Substitutions in a minibinder against a YqcC-like domain-containing protein

The target was a YqcC-like domain-containing protein: MYQQTQAYLNQLSALLKKHEMWQSTPIEAHKLQSQVPFCHDTMAFDQWLQFVFIETIQQLITLEQPLPRNFAIAPMAEMFLVGKAGAEHVIALLSELDAFLGEAND

The starting binder was: SKSPEQLLRLFTIYILMADTESGMEVVMEVKRKGREAMERLLDFVAELLEYYAEYEQEESQEFLKEVMEYGKKVLKESQ

The predicted pose of the binder on its target:
Amino acid sequence: MYQQTQAYLNQLSALLKKHEMWQSTPIEAHKLQSQVPFCHDTMAFDQWLQFVFIETIQQLITLEQPLPRNFAIAPMAEMFLVGKAGAEHVIALLSELDAFLGEAND
Amino acid sequence: SKSPEQLLRLFTIYILMADTESGMEVVMEVKRKGREAMERLLDFVAELLEYYAEYEQEESQEFLKEVMEYGKKVLKESQ
Repeated sequence: MYQQTQAYLNQLSALLKKHEMWQSTPIEAHKLQSQVPFCHDTMAFDQWLQFVFIETIQQLITLEQPLPRNFAIAPMAEMFLVGKAGAEHVIALLSELDAFLGEAND
Repeated sequence: SKSPEQLLRLFTIYILMADTESGMEVVMEVKRKGREAMERLLDFVAELLEYYAEYEQEESQEFLKEVMEYGKKVLKESQ
């Protein structure tokens, strides 16, 4: 389970890079001090995926913490990435991740 | 200990995970940080509920509503 989740995170990173949604420099620290969901006042959703989502799930894997149930990141990606080139590919991958993690529940 | 902003980021992930136990632990830590932190959490929860309004993940929606009710009670009692 952790190995497949890691594979999805690696694929997500590669897809974000392919579609020019990957920032090669560290995110500015003040942008992580947002007090709204998905940090949508300080960064784009693709930056949130890179610097918050991937990092957090990676930490769960590294610490061998329980992986999610009823995961729902793809609907949020649909909402926030509308109109971006390549968004449909990112959304499709996140839909596969949502389904995989939901099935691992039982 | 985590800053209020770090707690909010972590809370979002736990909601996406439907991990309400860990989500409640975040709420308790926010409560310990005081009234202003709790007010910020409730504004945050209200916005999350708007995003989930058309999404059918009932467990997270119900938990968010419980957090809202709990936080309002905490703020009322802290006056």

Nothing was tested at the bench; every structure and every effect on binding is a model's prediction.

The first variant carried F44L and, according to the prediction, bound worse than the template, meaning the best design so far, here the starting binder. In binder helix 3, F44 had rested against the target's loop residues Q35, V36 and P37. The variant could not be placed reliably on the target, but leucine may cover this loop less well than a broad aromatic ring.

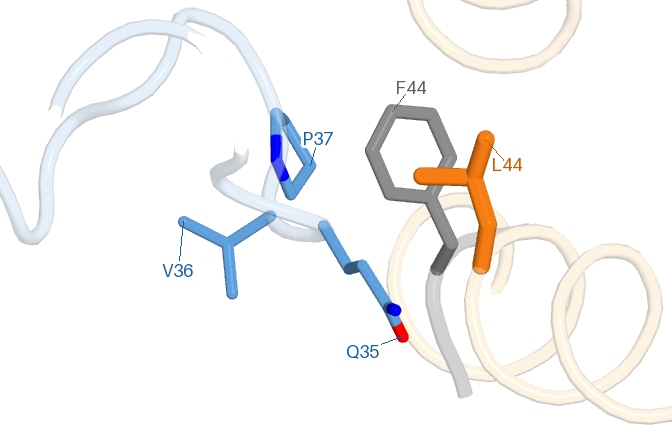
F44L, with the old side chain in gray, the new one in orange, and target Q35, V36 and P37 in blue. Here and below, any dashes link polar atoms that lie close in one sampled model; some don't hold up in repeat predictions, and the text doesn't count them.

The complex with the E5N variant was predicted to be about as tight as the template's. In binder helix 1, E5 had touched target Q33 and Q35 and hydrogen-bonded to Q35. Asparagine bonded instead to the side chain and backbone of Q33, apparently an even trade, and the template stayed unchanged.

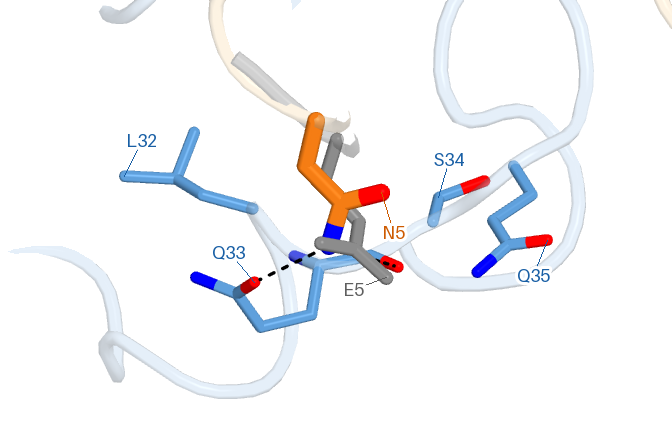
E5N beside target L32, Q33, S34 and Q35.

Under L48K, the predicted affinity moved downward. L48, in binder helix 3, had packed against target P37, and the lysine variant had no dependable bound model. A charged group is probably a poor partner for the nonpolar proline ring.

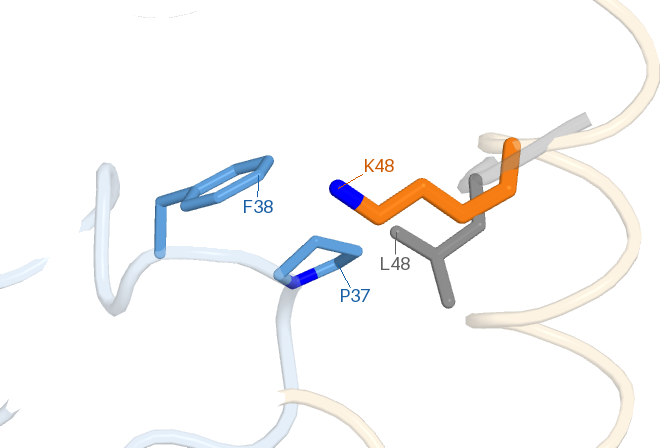
L48K, laid onto the earlier design's pose, with target P37 and F38.

Y51L was worth a look, because it left predicted binding about the same. From binder helix 3, the tyrosine had reached target P37, F38, M76, M79 and F80 and hydrogen-bonded to H40. Leucine kept only P37 and F38, which suggests that the other contacts added little here. The substitution was not kept.

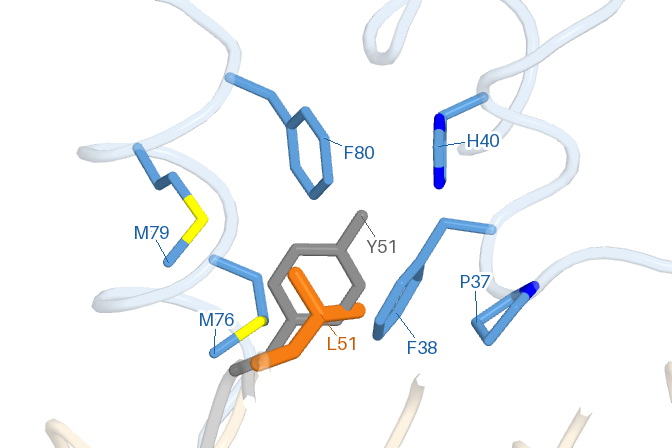
Y51L with target P37, F38, H40, M76, M79 and F80.

According to the prediction, the F44W+Q57S variant bound worse than the template. Binder F44 had covered target Q35 through P37, while Q57, in a binder loop, had only grazed target N70 and F71. Tryptophan may have been too bulky, but the variant's placement was uncertain and the two effects could not be separated.

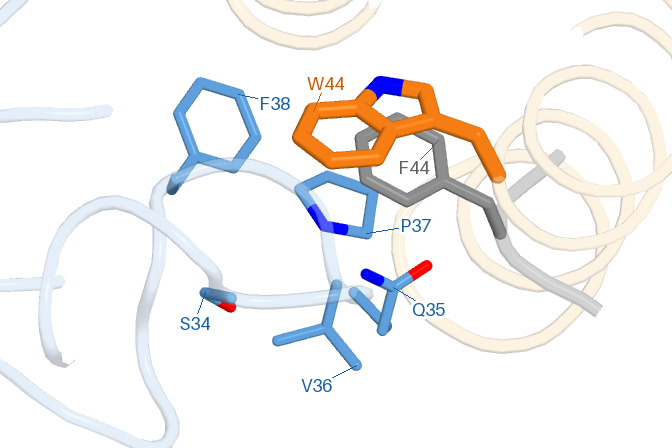
F44W against the target stretch from S34 to F38.

The modelled complex with the L16P variant held together less tightly than the template's. L16, late in binder helix 1, had nestled against target F38, W48, F71 and I73. No trustworthy arrangement emerged with proline, which probably both shrank this hydrophobic contact and disturbed the helix, since it lacks a backbone amide hydrogen.

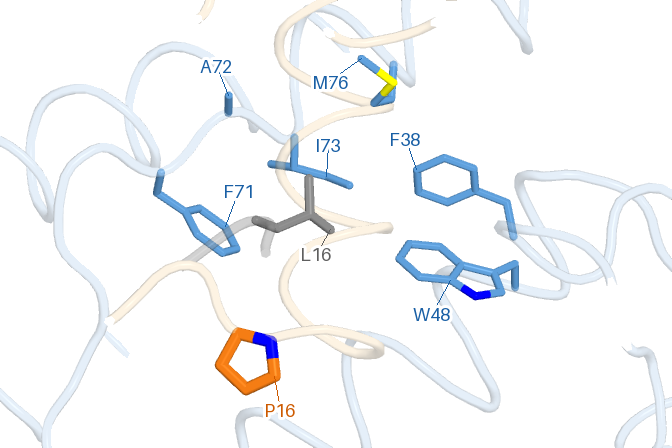
L16P, laid onto the earlier design's pose, with target F38, W48, F71 and I73.

Under E5S+M17A, the predicted affinity rose sharply, and this variant became the template. In binder helix 1, S5 still touched target Q33 but gave up Q35. A17 kept methionine's contacts with target P68 and F71 without reaching L60, and binder L16 lost its contact with target I73. These losses alone do not explain the gain. A smaller residue at 17 may have let the helix seat more comfortably, but neither substitution was tried alone.

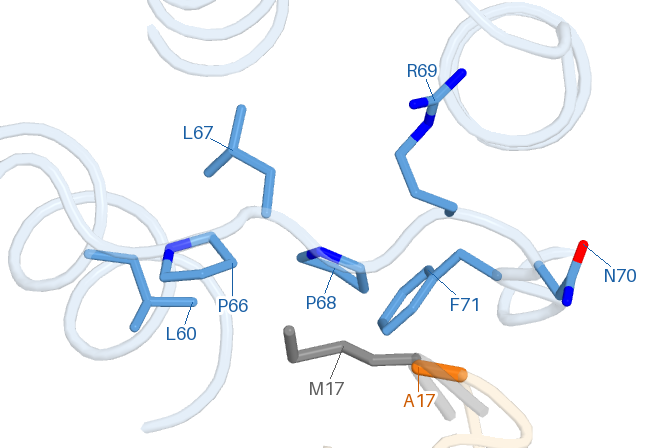
M17A among target L60, P68, F71 and their neighbors.

A18P+R40K deserved a look, because it greatly impaired predicted binding relative to the new template. In binder helix 3, lysine still lay against target Q35 but lacked arginine's hydrogen bond to it. Binder loop residue 18 skimmed target N70 as alanine, and R69 too as proline, while binder A17 lost contact with target F71. The missing bond, a stiffer loop or both could have been responsible.

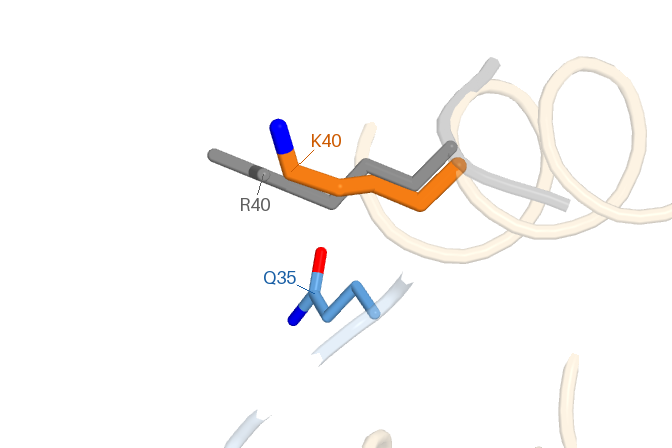
R40K next to target Q35.

The A17I variant was predicted to bind far worse than the template. Binder A17 had fitted against target P68 and F71, and with isoleucine the model found no convincing fit. Together with the earlier methionine result, this suggests limited room here, especially for a side chain that branches close to the backbone.

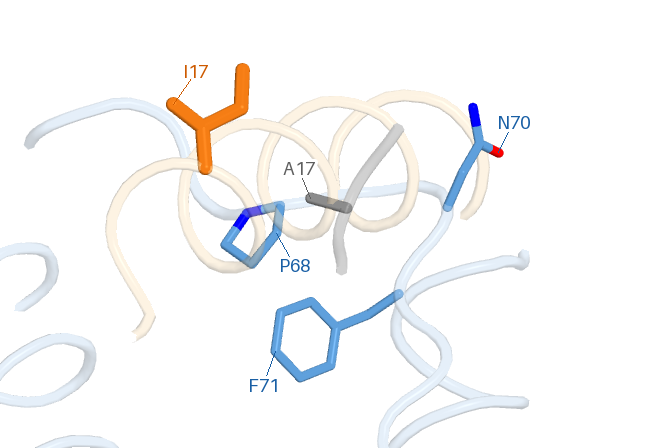
A17I, laid onto the earlier design's pose, with target P68, N70 and F71.

The complex with the R9A+F44R variant was computed to be much looser than the template's. R9, in binder helix 1, had hydrogen-bonded to the backbone of target L32 and lain along L32, C39 and V52. Alanine could not offer that reach, and arginine at 44 replaced the ring facing target Q35 through P37 with a charge. The bound structure was uncertain, and either substitution could have caused the loss.

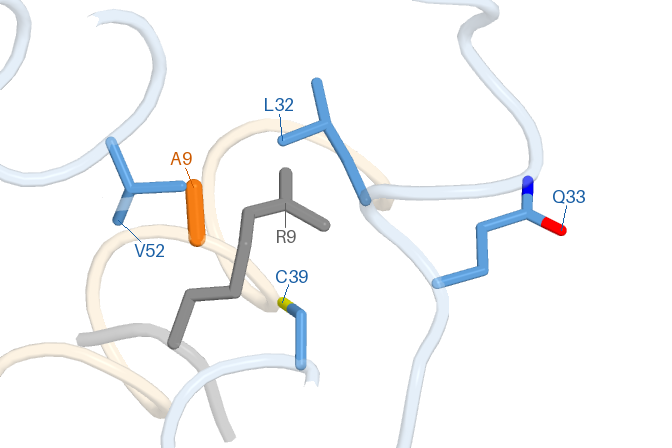
R9A with target L32, Q33, C39 and V52.

Under L16Q, the expected affinity fell steeply. In this template, binder L16 packed against target F38, W48 and F71, and its backbone hydrogen-bonded to that of target A72. Glutamine gave no reliable complex, plausibly because burying its polar amide among aromatic rings costs hydrogen bonds to water.

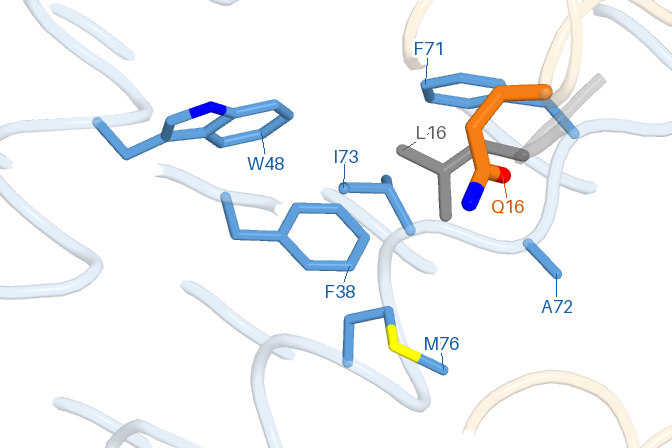
L16Q with target F38, W48, F71 and A72.

I13R merited attention, because it severely weakened predicted binding. I13, in binder helix 1, had sat on the target's helical residues W48 and T56. The variant could not be positioned with confidence, and a long, charged arginine likely suited this largely nonpolar surface poorly.

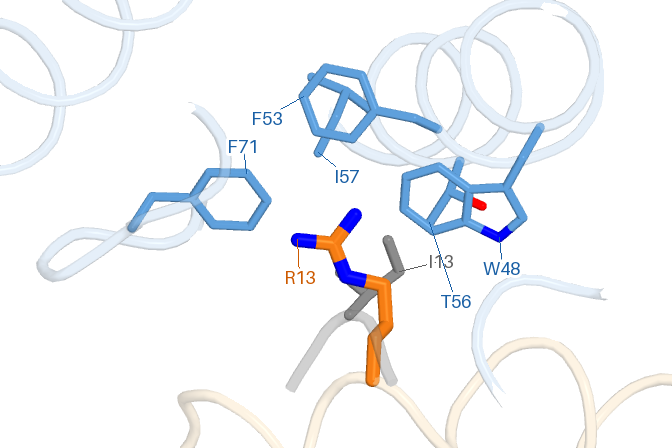
I13R, laid onto the earlier design's pose, with target W48, F53 and T56.

According to the prediction, the P4L variant bound better than the template, and it was carried forward. P4, early in binder helix 1, had made no consistent target contact, and leucine only brushed target Q35. Farther away, binder E47 gained packing against target H40. So light a touch hardly explains the improvement, which may instead reflect a change in how the helix began.

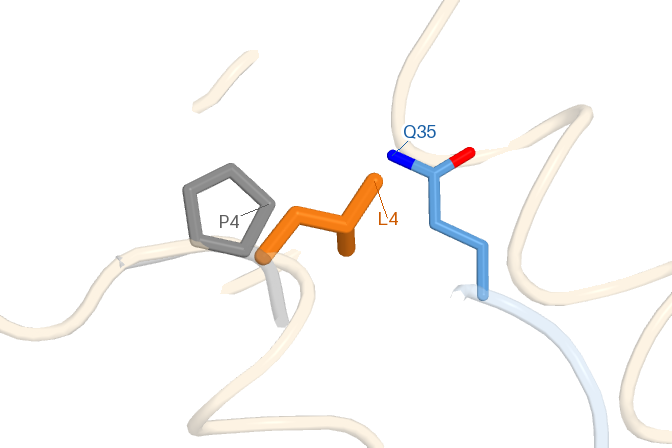
P4L near target Q35.

The predicted complex with the E47G variant was far less tight than the template's. E47, in binder helix 3, had packed against target P37 and H40 and hydrogen-bonded to H40, whereas glycine scarcely reached P37. Binder Y51 also lost its bond to target H40, and binder R9 its packing against target L32 and C39. Beyond removing a polar partner, flexible glycine may have loosened the helix and unsettled the wider interface.

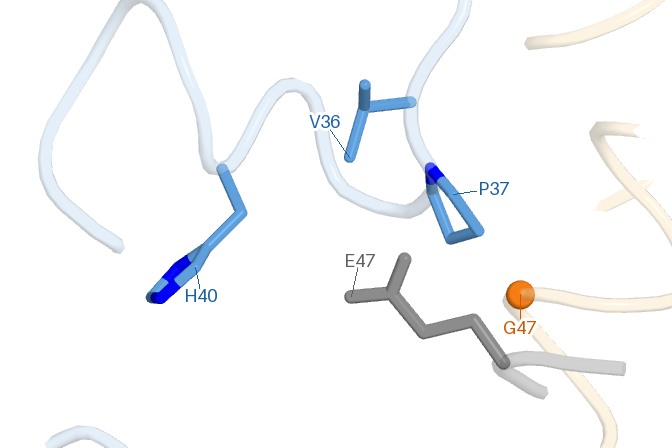
E47G with target V36, P37 and H40.

Under E56L, the computed affinity moved upward, and the variant became the template. The glutamate, in a binder loop, had no lasting target contact, but leucine packed against target M76, a compatible hydrophobic partner. Binder Y52 also came onto target P37, F38 and M79. Meanwhile binder Y51 lost target F38 and its bond to H40, and binder E47 lost its packing against H40. The gain may have come from this rearrangement as well as from the leucine itself.

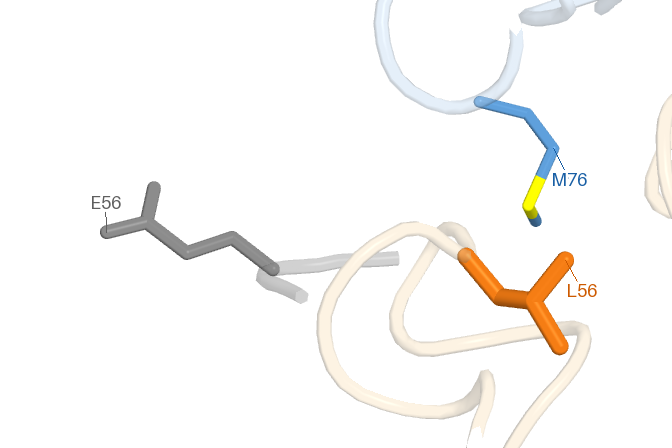
E56L beside target M76, with the old binder laid onto the new pose.

I13S was worth examining, because it greatly reduced predicted binding. Binder I13 had leaned on target W48, F53 and T56, and the serine variant had no credible bound arrangement. Since small serine and large arginine both fared badly, the position probably needed a hydrophobic side chain.

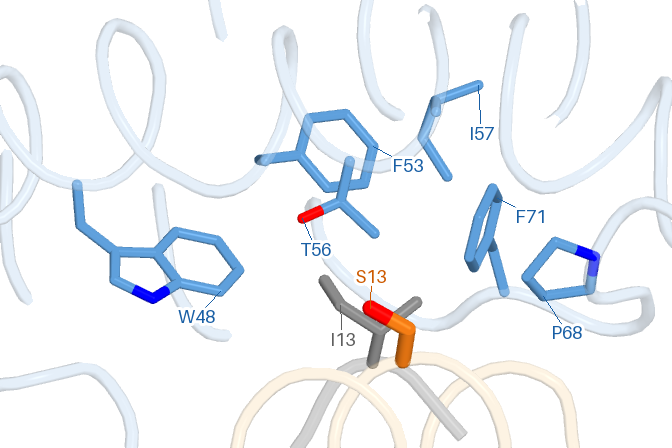
I13S with target W48, F53, T56 and nearby residues.

The E59D variant was predicted to bind much as the template did, and it was not kept. E59, in binder helix 4, had only just reached target N70, and the shorter aspartate made no persistent contact. That marginal touch apparently mattered little.

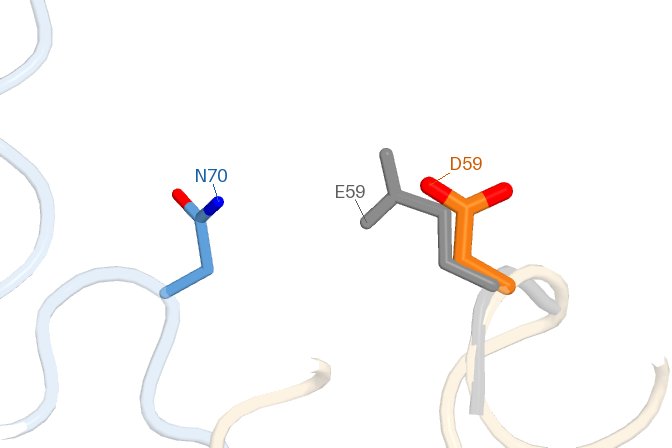
E59D near target N70.

The best design overall carried P4L+E5S+M17A+E56L and was predicted to bind far better than the starting binder. Its sequence was: SKSLSQLLRLFTIYILAADTESGMEVVMEVKRKGREAMERLLDFVAELLEYYAEYLQEESQEFLKEVMEYGKKVLKESQ

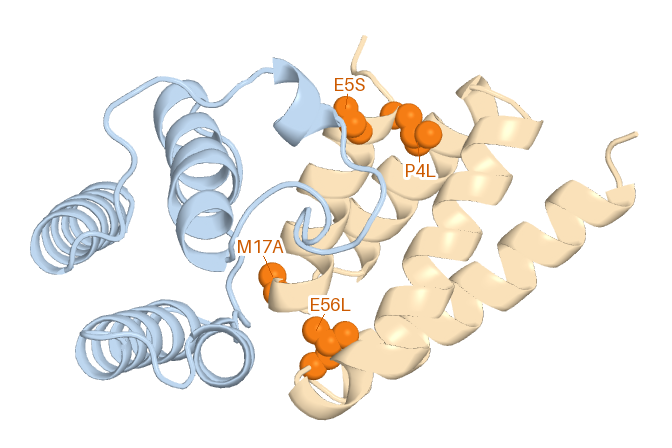
The whole final complex, with the target in pale blue, the binder in pale orange and the side chains that differ from the start as orange spheres.

The predictions favored a binder whose first helix offered hydrophobic side chains of suitable size: I13 against target W48, F53 and T56, L16 against target F38, F71 and I73, and a small A17 against target P68 and F71. They disfavored polar or charged residues at 13, glutamine or proline at 16, and isoleucine at 17. Binder R9 supplied a bond to the target's L32 backbone, though its contribution was never isolated.

Along the target loop from Q35 to H40, the predictions favored phenylalanine at binder position 44, nonpolar leucine at 48 and a glutamate at 47 able to bond to target H40. Leucine at 44, lysine at 48 and glycine at 47 were choices to avoid. At the edges, the model preferred leucine at binder position 4 and at 56, where it met target M76 alongside binder Y52, and it tolerated the single substitutions tried at binder positions 5, 51 and 59.